# Reading a nanobody's interface with a RelE-like toxin

The target is a putative RelE-like toxin protein from Acetobacter, or possibly one domain of it.

Target sequence: MSLYSVDMLDAAKKELAALPKTENNQIIKRLIKLQHNPHIPALALSGNLAGCYEIKLRTAGIRAVYSVDDGKMTLLVIAIGKRERKQVYKTASDRFNE

The binder is a nanobody, numbered sequentially rather than by an antibody scheme.

Starting design: QVQLQESGGGLVQPGGSLRLSCAASGRIFNVVAASWFRQAPGKEREFVAVAIWSGDDTFYADSVQGRFTVSRDDAKNTVYLQMNSLKPEDTAVYYCAIQEKDSGRIRYRYWGQGTQVTVSA

Predicted complex (target, then binder):
Amino acid sequence: MSLYSVDMLDAAKKELAALPKTENNQIIKRLIKLQHNPHIPALALSGNLAGCYEIKLRTAGIRAVYSVDDGKMTLLVIAIGKRERKQVYKTASDRFNE
Amino acid sequence: QVQLQESGGGLVQPGGSLRLSCAASGRIFNVVAASWFRQAPGKEREFVAVAIWSGDDTFYADSVQGRFTVSRDDAKNTVYLQMNSLKPEDTAVYYCAIQEKDSGRIRYRYWGQGTQVTVSA
């Protein structure tokens, strides 16, 4: 069973810290579970975010976008935000493709 | 500064039970998970179980699912691994490890020294 570390872009760290406690904890829980199996086809994104995955907190309308580097055994959180007007995906695409 | 100390290992017959303890000395801030790993001679260290602080969730390796239970006692700063229906293939040194969230990283920061579990007739 593989052991992935979780890391976050600086901007994603700030976005996580800005979440209410409940949603913050839910994102952390999902990341810890993903450390053991981060490649989940059902979570895979496409288009400008091909190669990334998403975590959905459906009730809160929050999304987190992450990528996986198997060489470094690292799950990298790229962006966290509300799904509204697809802003989180645009933000993630800008960060991922630069 | 933080030290993890495992205890409760020993020699047990197949089908028997053991309970491992992992006590932390000192404070660990921003704990997000505690895990058990094991390493048999000549093999790589493998994941056994994890207790996640948020929501009291647990997760187990397939080889121990249904036989092992991870738990914690926050008042005693201690994590446990209850091992039932032990088999010879469970023979290993068992390590506890603590994950801390530090500057947006989640990784196993603290490790115990290990306790030997031997399952033999």

The site combines an N-terminal loop and strand (M1 to M8) with helical surface, where the target's nonpolar I28 and I32 lie among polar residues such as K13, N25, K29 and Q35. Every structure and verdict here comes from calculation, with nothing measured in the laboratory. Each mutant is built on the running best and compared with it.

## 1. D57Q

The binder's D57, in CDR2, lies against the target's K29 and forms a salt bridge with it. Can neutral glutamine stand in?

Prediction: The mutant scores far below the starting design and has no reliable pose. The charge pairing probably helps anchor CDR2.

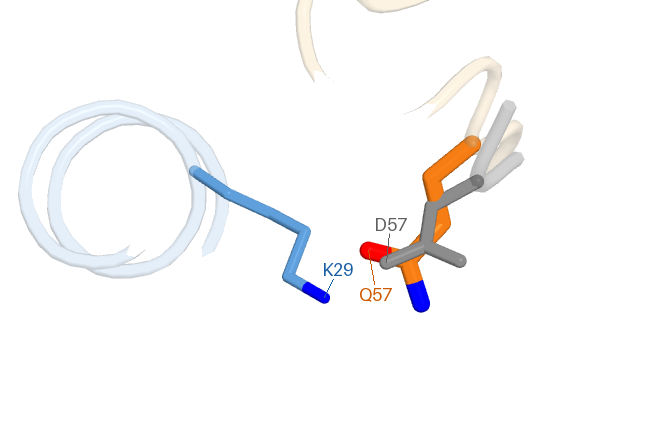
D57Q beside K29, with the old side chain gray, the new one orange and target residues blue. Dashes in these pictures mark polar contacts in a single prediction; some don't hold up in repeat predictions, and the text doesn't count them.

## 2. V32M

In CDR1, V32 rests on the target's I28 and I32. What does a longer nonpolar side chain do?

Prediction: The result is about level. Methionine keeps I28, but both it and the binder's A33 lose I32, apparently at little cost.

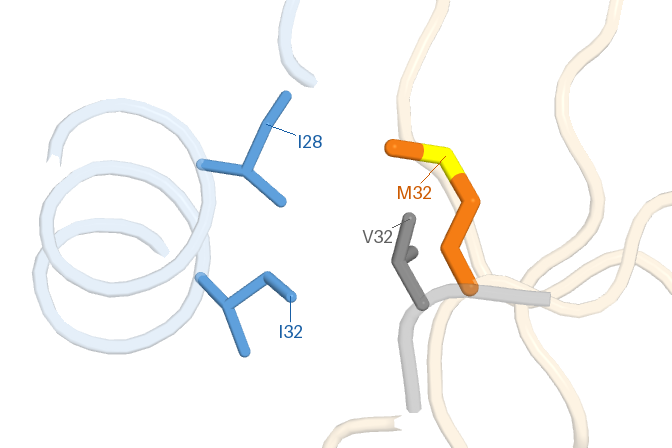
V32M with the target's I28 and I32.

## 3. R105E+I106V

In CDR3, R105 pairs with the target's D7. I106 touches V6 and I28, and its backbone hydrogen-bonds to V6 and Q35. What follows from reversing one charge and shortening its neighbor?

Prediction: The calculation disfavors the pair. E105 finds the target's K13 but sits near the like-charged D7, while V106 keeps only I28. Repulsion and lost strand contacts could both contribute.

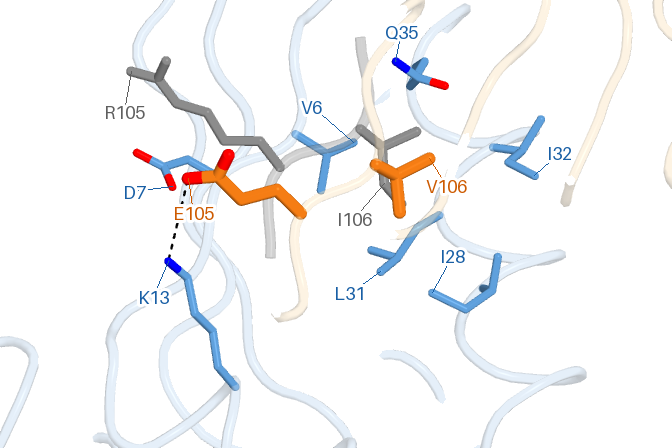
R105E+I106V with the target's V6, D7, K13, I28 and Q35.

## 4. K101E

K101, in CDR3, leans on the target's I28. Does its charge matter?

Prediction: Little changes. Glutamate only grazes I28, suggesting that neither the positive charge nor this contact is essential.

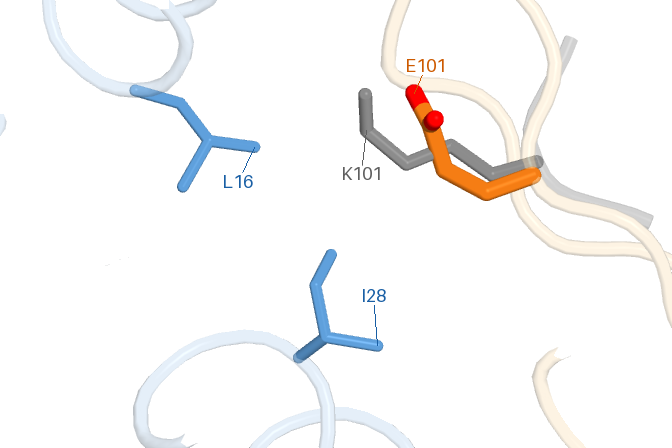
K101E near the target's L16 and I28.

## 5. V50Y

V50, in CDR2, has no consistent contact with the target. What happens with a large aromatic here?

Prediction: The mutant is strongly disfavored, and no dependable pose emerges. Tyrosine may crowd the interface or the nanobody's own side chains.

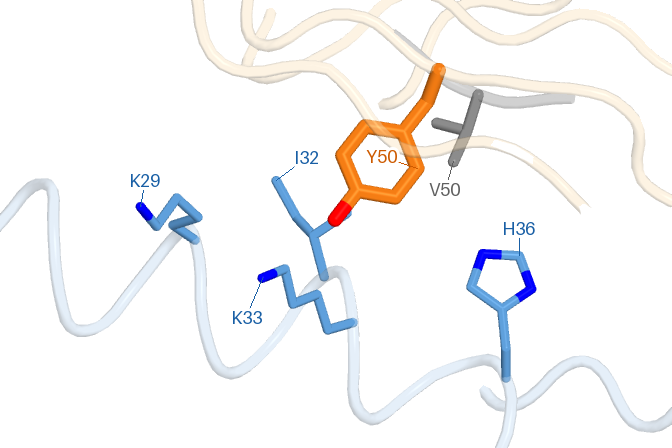
V50Y near the target's K29, I32, K33 and H36.

## 6. F59V

F59, in CDR2, sits against the target's H36. How much does the ring matter?

Prediction: The two designs are roughly even. Valine touches K33 instead, so the ring seems dispensable.

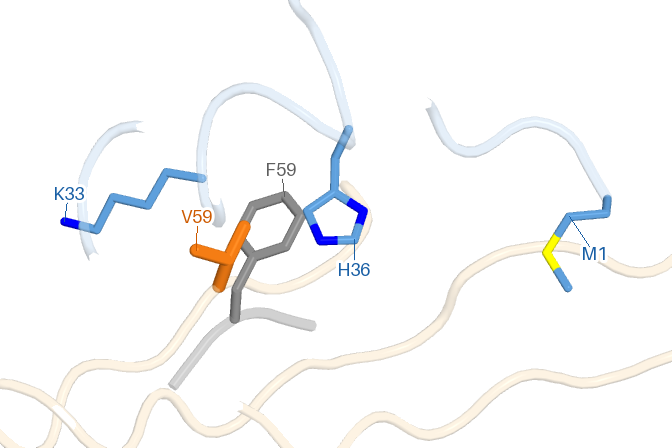
F59V with the target's M1, K33 and H36.

## 7. R105K

The binder's R105 forms a salt bridge with D7. Is lysine equivalent?

Prediction: The mutant ties with the running best. Lysine still touches D7, though without the bridge, so a nearby positive charge may suffice.

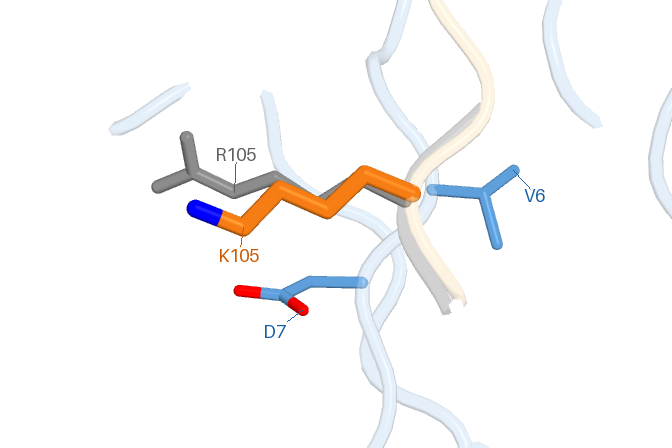
R105K beside the target's V6 and D7.

## 8. S54H+Y108L

S54, in CDR2, touches the target's N25 and hydrogen-bonds to its backbone. Y108, in CDR3, rests on L3. How do histidine and leucine compare?

Prediction: There is no clear difference. H54 stays against N25 without the hydrogen bond, and L108 still meets L3. The framework's F37 and F47 lose L3 and M1 respectively, suggesting some tolerance along this edge.

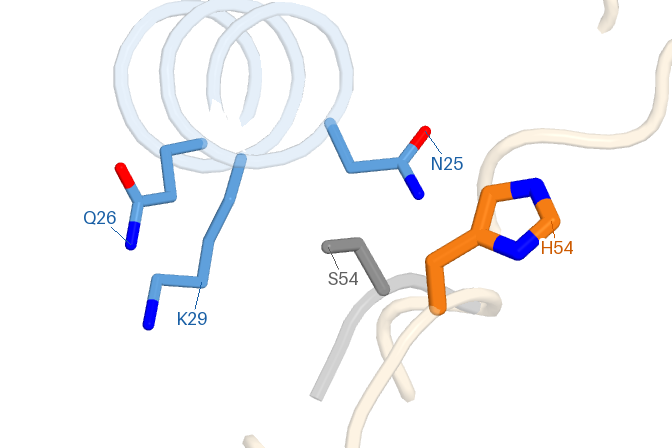
S54H near the target's N25, Q26 and K29.

## 9. K101V+S103E

In CDR3, K101 touches the target's I28, and the backbone of S103 hydrogen-bonds to K13. What do a small nonpolar residue and an acid bring?

Prediction: The pair comes out about even. V101 only brushes I28. E103 keeps the backbone bond but forms no salt bridge, so its charge may go unused.

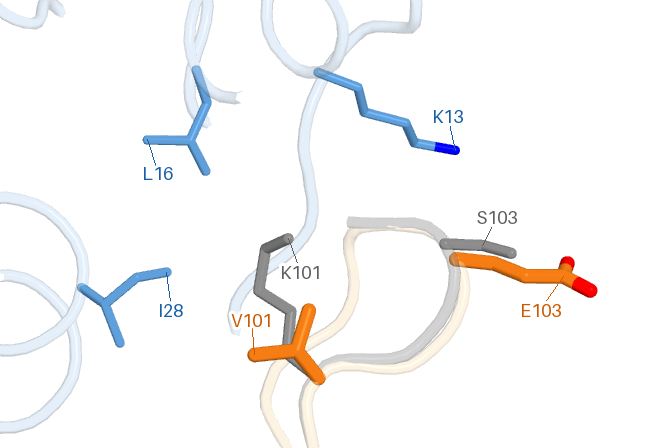
K101V+S103E with the target's K13, L16 and I28.

## 10. S103D

The binder's S103 holds K13 through its backbone. What about the shorter acid, on its own?

Prediction: This mutant scores above the starting design and becomes the running best. D103 keeps the backbone bond and adds a salt bridge to K13. Aspartate's length probably positions the charge better than glutamate's.

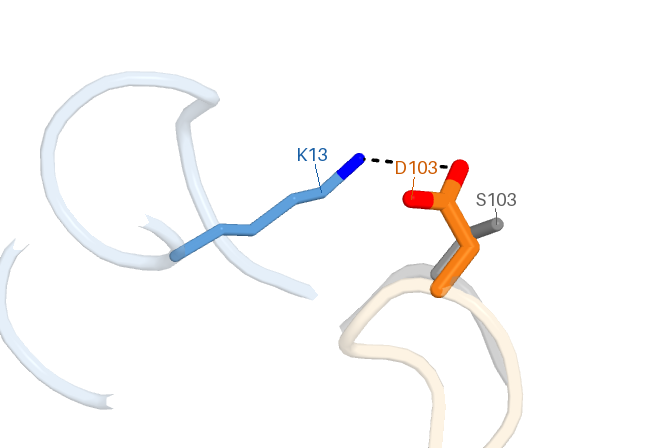
S103D beside the target's K13.

## 11. S54H+Q99R

In the running best, which now carries D103, S54 touches the target's N25, and Q99 in CDR3 hydrogen-bonds to Q35. Can both positions take larger residues?

Prediction: The calculation strongly disfavors the pair and settles on no trustworthy pose. Histidine was tolerated in mutant 8, so suspicion falls on the long, charged arginine, although it is not tested alone.

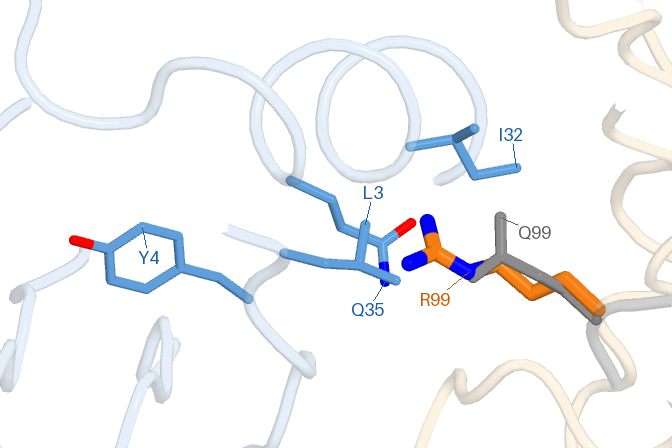
Q99R, overlaid on the running best's pose, near the target's L3, I32 and Q35.

## 12. Q99S+G104D

Q99 bonds to the target's Q35, while G104 in CDR3 skims V6, D7, M8 and K13. What happens if the first shrinks and the second becomes acidic?

Prediction: The mutant falls far below the running best. S99 hardly reaches Q35, D104 makes only glancing contacts, and D103 loses its bridge to K13. Either the missing hydrogen bond or a disturbed loop could be responsible.

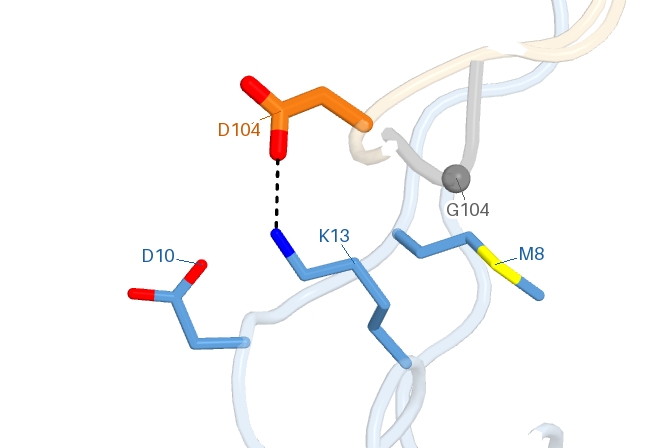
G104D near the target's M8, D10 and K13.

## 13. I52K

I52, in CDR2, nestles against the target's K29, I32 and K33. How does lysine fare there?

Prediction: It is heavily disfavored, with no convincing pose. The mutation likely sacrifices nonpolar packing while placing a positive charge between two target lysines.

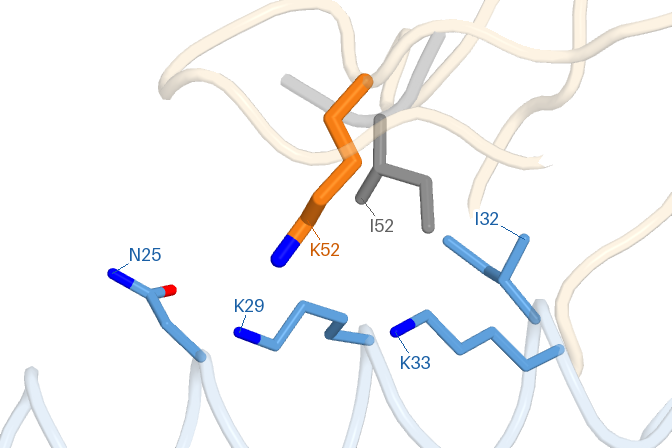
I52K, overlaid on the running best's pose, near the target's N25, K29, I32 and K33.

## 14. I106Q

The binder's I106 contacts V6 and I28, with backbone bonds to V6 and Q35. Can a polar side chain do this job?

Prediction: Glutamine scores far below isoleucine. It keeps V6 but loses I28 and Q35, the pose shifts, and CDR1 lets go of I28 and I32. A nonpolar side chain here probably helps seat the whole binder.

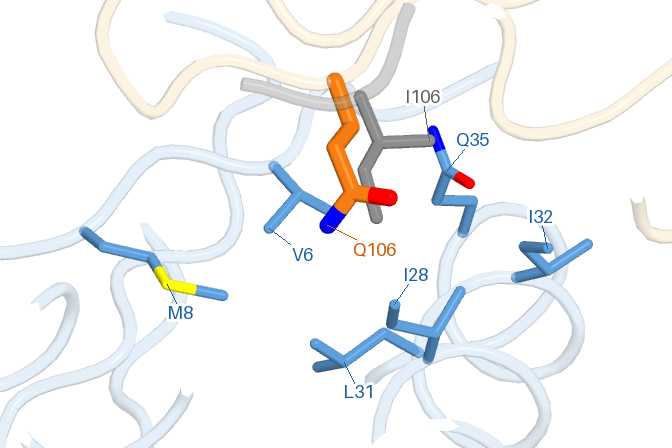
I106Q among the target's V6, M8, I28, L31, I32 and Q35.

## 15. D103S+G104I

D103 holds the target's K13 by a backbone bond and a salt bridge, and G104 lightly touches the strand and K13. What follows from restoring serine and adding bulk next door?

Prediction: The mutant lands far below the running best, without a credible pose. The starting design docks with S103, which implicates isoleucine. The loop may need glycine's small size or backbone freedom.

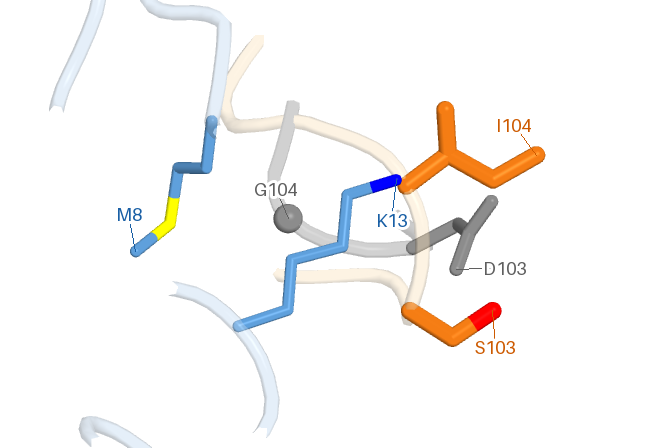
D103S+G104I near the target's M8 and K13.

## 16. F59L

In the running best, F59 no longer contacts the target consistently. Does leucine make a difference?

Prediction: The outcome is essentially unchanged. Like valine earlier, leucine touches K33, again suggesting a permissive position.

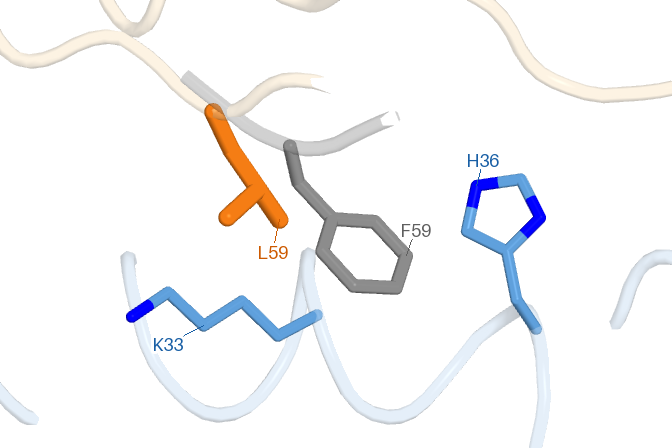
F59L with the target's K33 and H36.

## 17. S54N+Y108M

The binder's S54 touches N25, and its Y108 touches L3. How do asparagine and methionine compare?

Prediction: The pair scores below the running best. Both contacts persist, so they do not explain the drop, and neither mutation can be singled out.

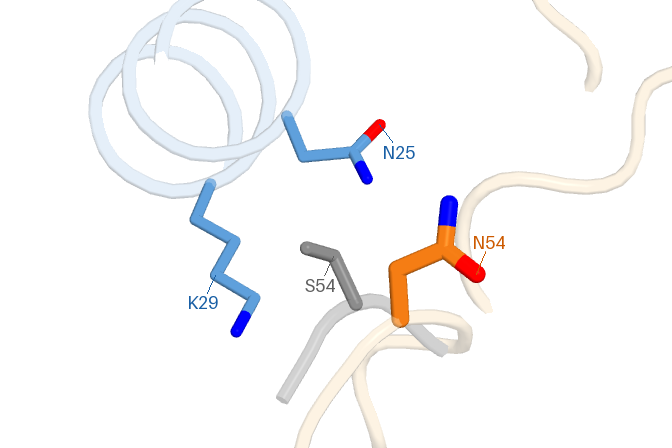
S54N near the target's N25 and K29.

## 18. V50R+S54Y

In CDR2, V50 now just grazes the target's I32, and S54 lies against N25. What do two large side chains do?

Prediction: They are strongly disfavored, and the pose becomes uncertain. Together with V50Y, this suggests little room at position 50, though Y54 may also contribute.

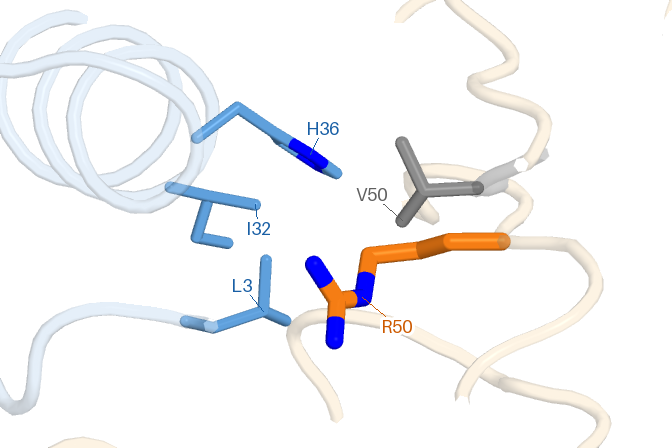
V50R near the target's L3, I32 and H36.

## 19. S54V+G55A

S54 touches the target's N25, while its CDR2 neighbor G55 has no lasting contact. What about two small nonpolar residues?

Prediction: The calculation favors this pair, which becomes the running best. V54 contacts N25 and I28, and its backbone hydrogen-bonds to N25. A55 meets K29, and the binder's F59 regains H36. A closer fit to the helix is the likely reason, but the credit cannot be divided.

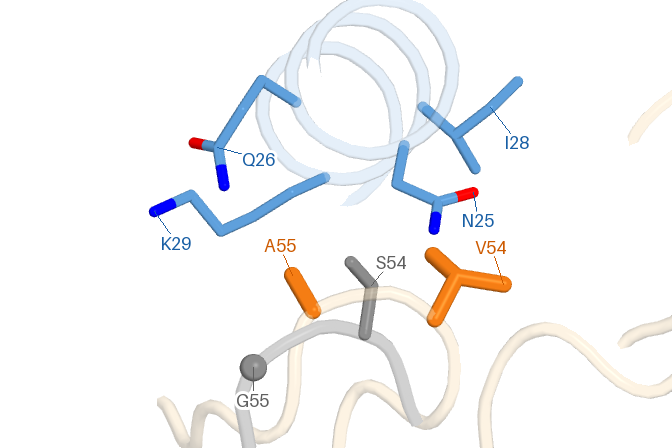
S54V+G55A with the target's N25, Q26, I28 and K29.

## What this target asks of a binder

The overall best design carries S54V+G55A+S103D. It scores far above the start, with moderate confidence in its predicted interface.

Final design: QVQLQESGGGLVQPGGSLRLSCAASGRIFNVVAASWFRQAPGKEREFVAVAIWVADDTFYADSVQGRFTVSRDDAKNTVYLQMNSLKPEDTAVYYCAIQEKDDGRIRYRYWGQGTQVTVSA

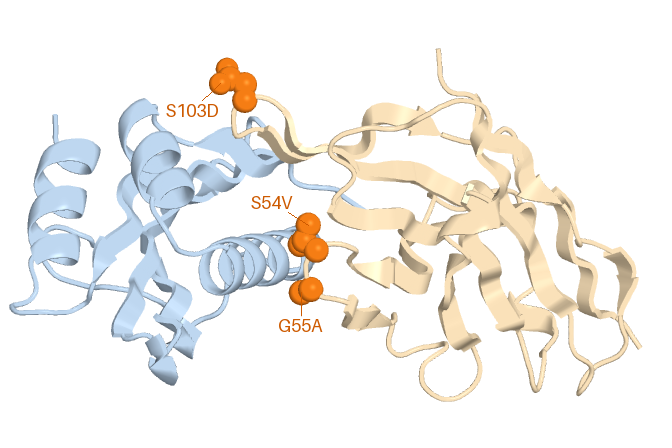
The final complex, with the target pale blue, the binder pale orange and side chains that differ from the start as orange spheres.

The predictions favor a nonpolar center with matched charges around it. The binder's I52 and I106 supply key packing, the first on the helix around I32 and the second on the strand at V6, where it also pairs backbone to backbone. Acidic D57 faces the target's K29 and K33, and D103 faces K13. Arginine or lysine at 105 suits D7.

They also favor valine and alanine together at 54 and 55, and keeping V50, G104 and the Q99 that bonds to Q35, although Q99 is never changed alone. Binder positions 32, 59 and 101 tolerate the substitutions tried.

The calculations argue against bulk at 50 or 104, lysine at 52, glutamine at 106 and removing the charge at 57. An acid at 105, beside the target's D7, is also suspect.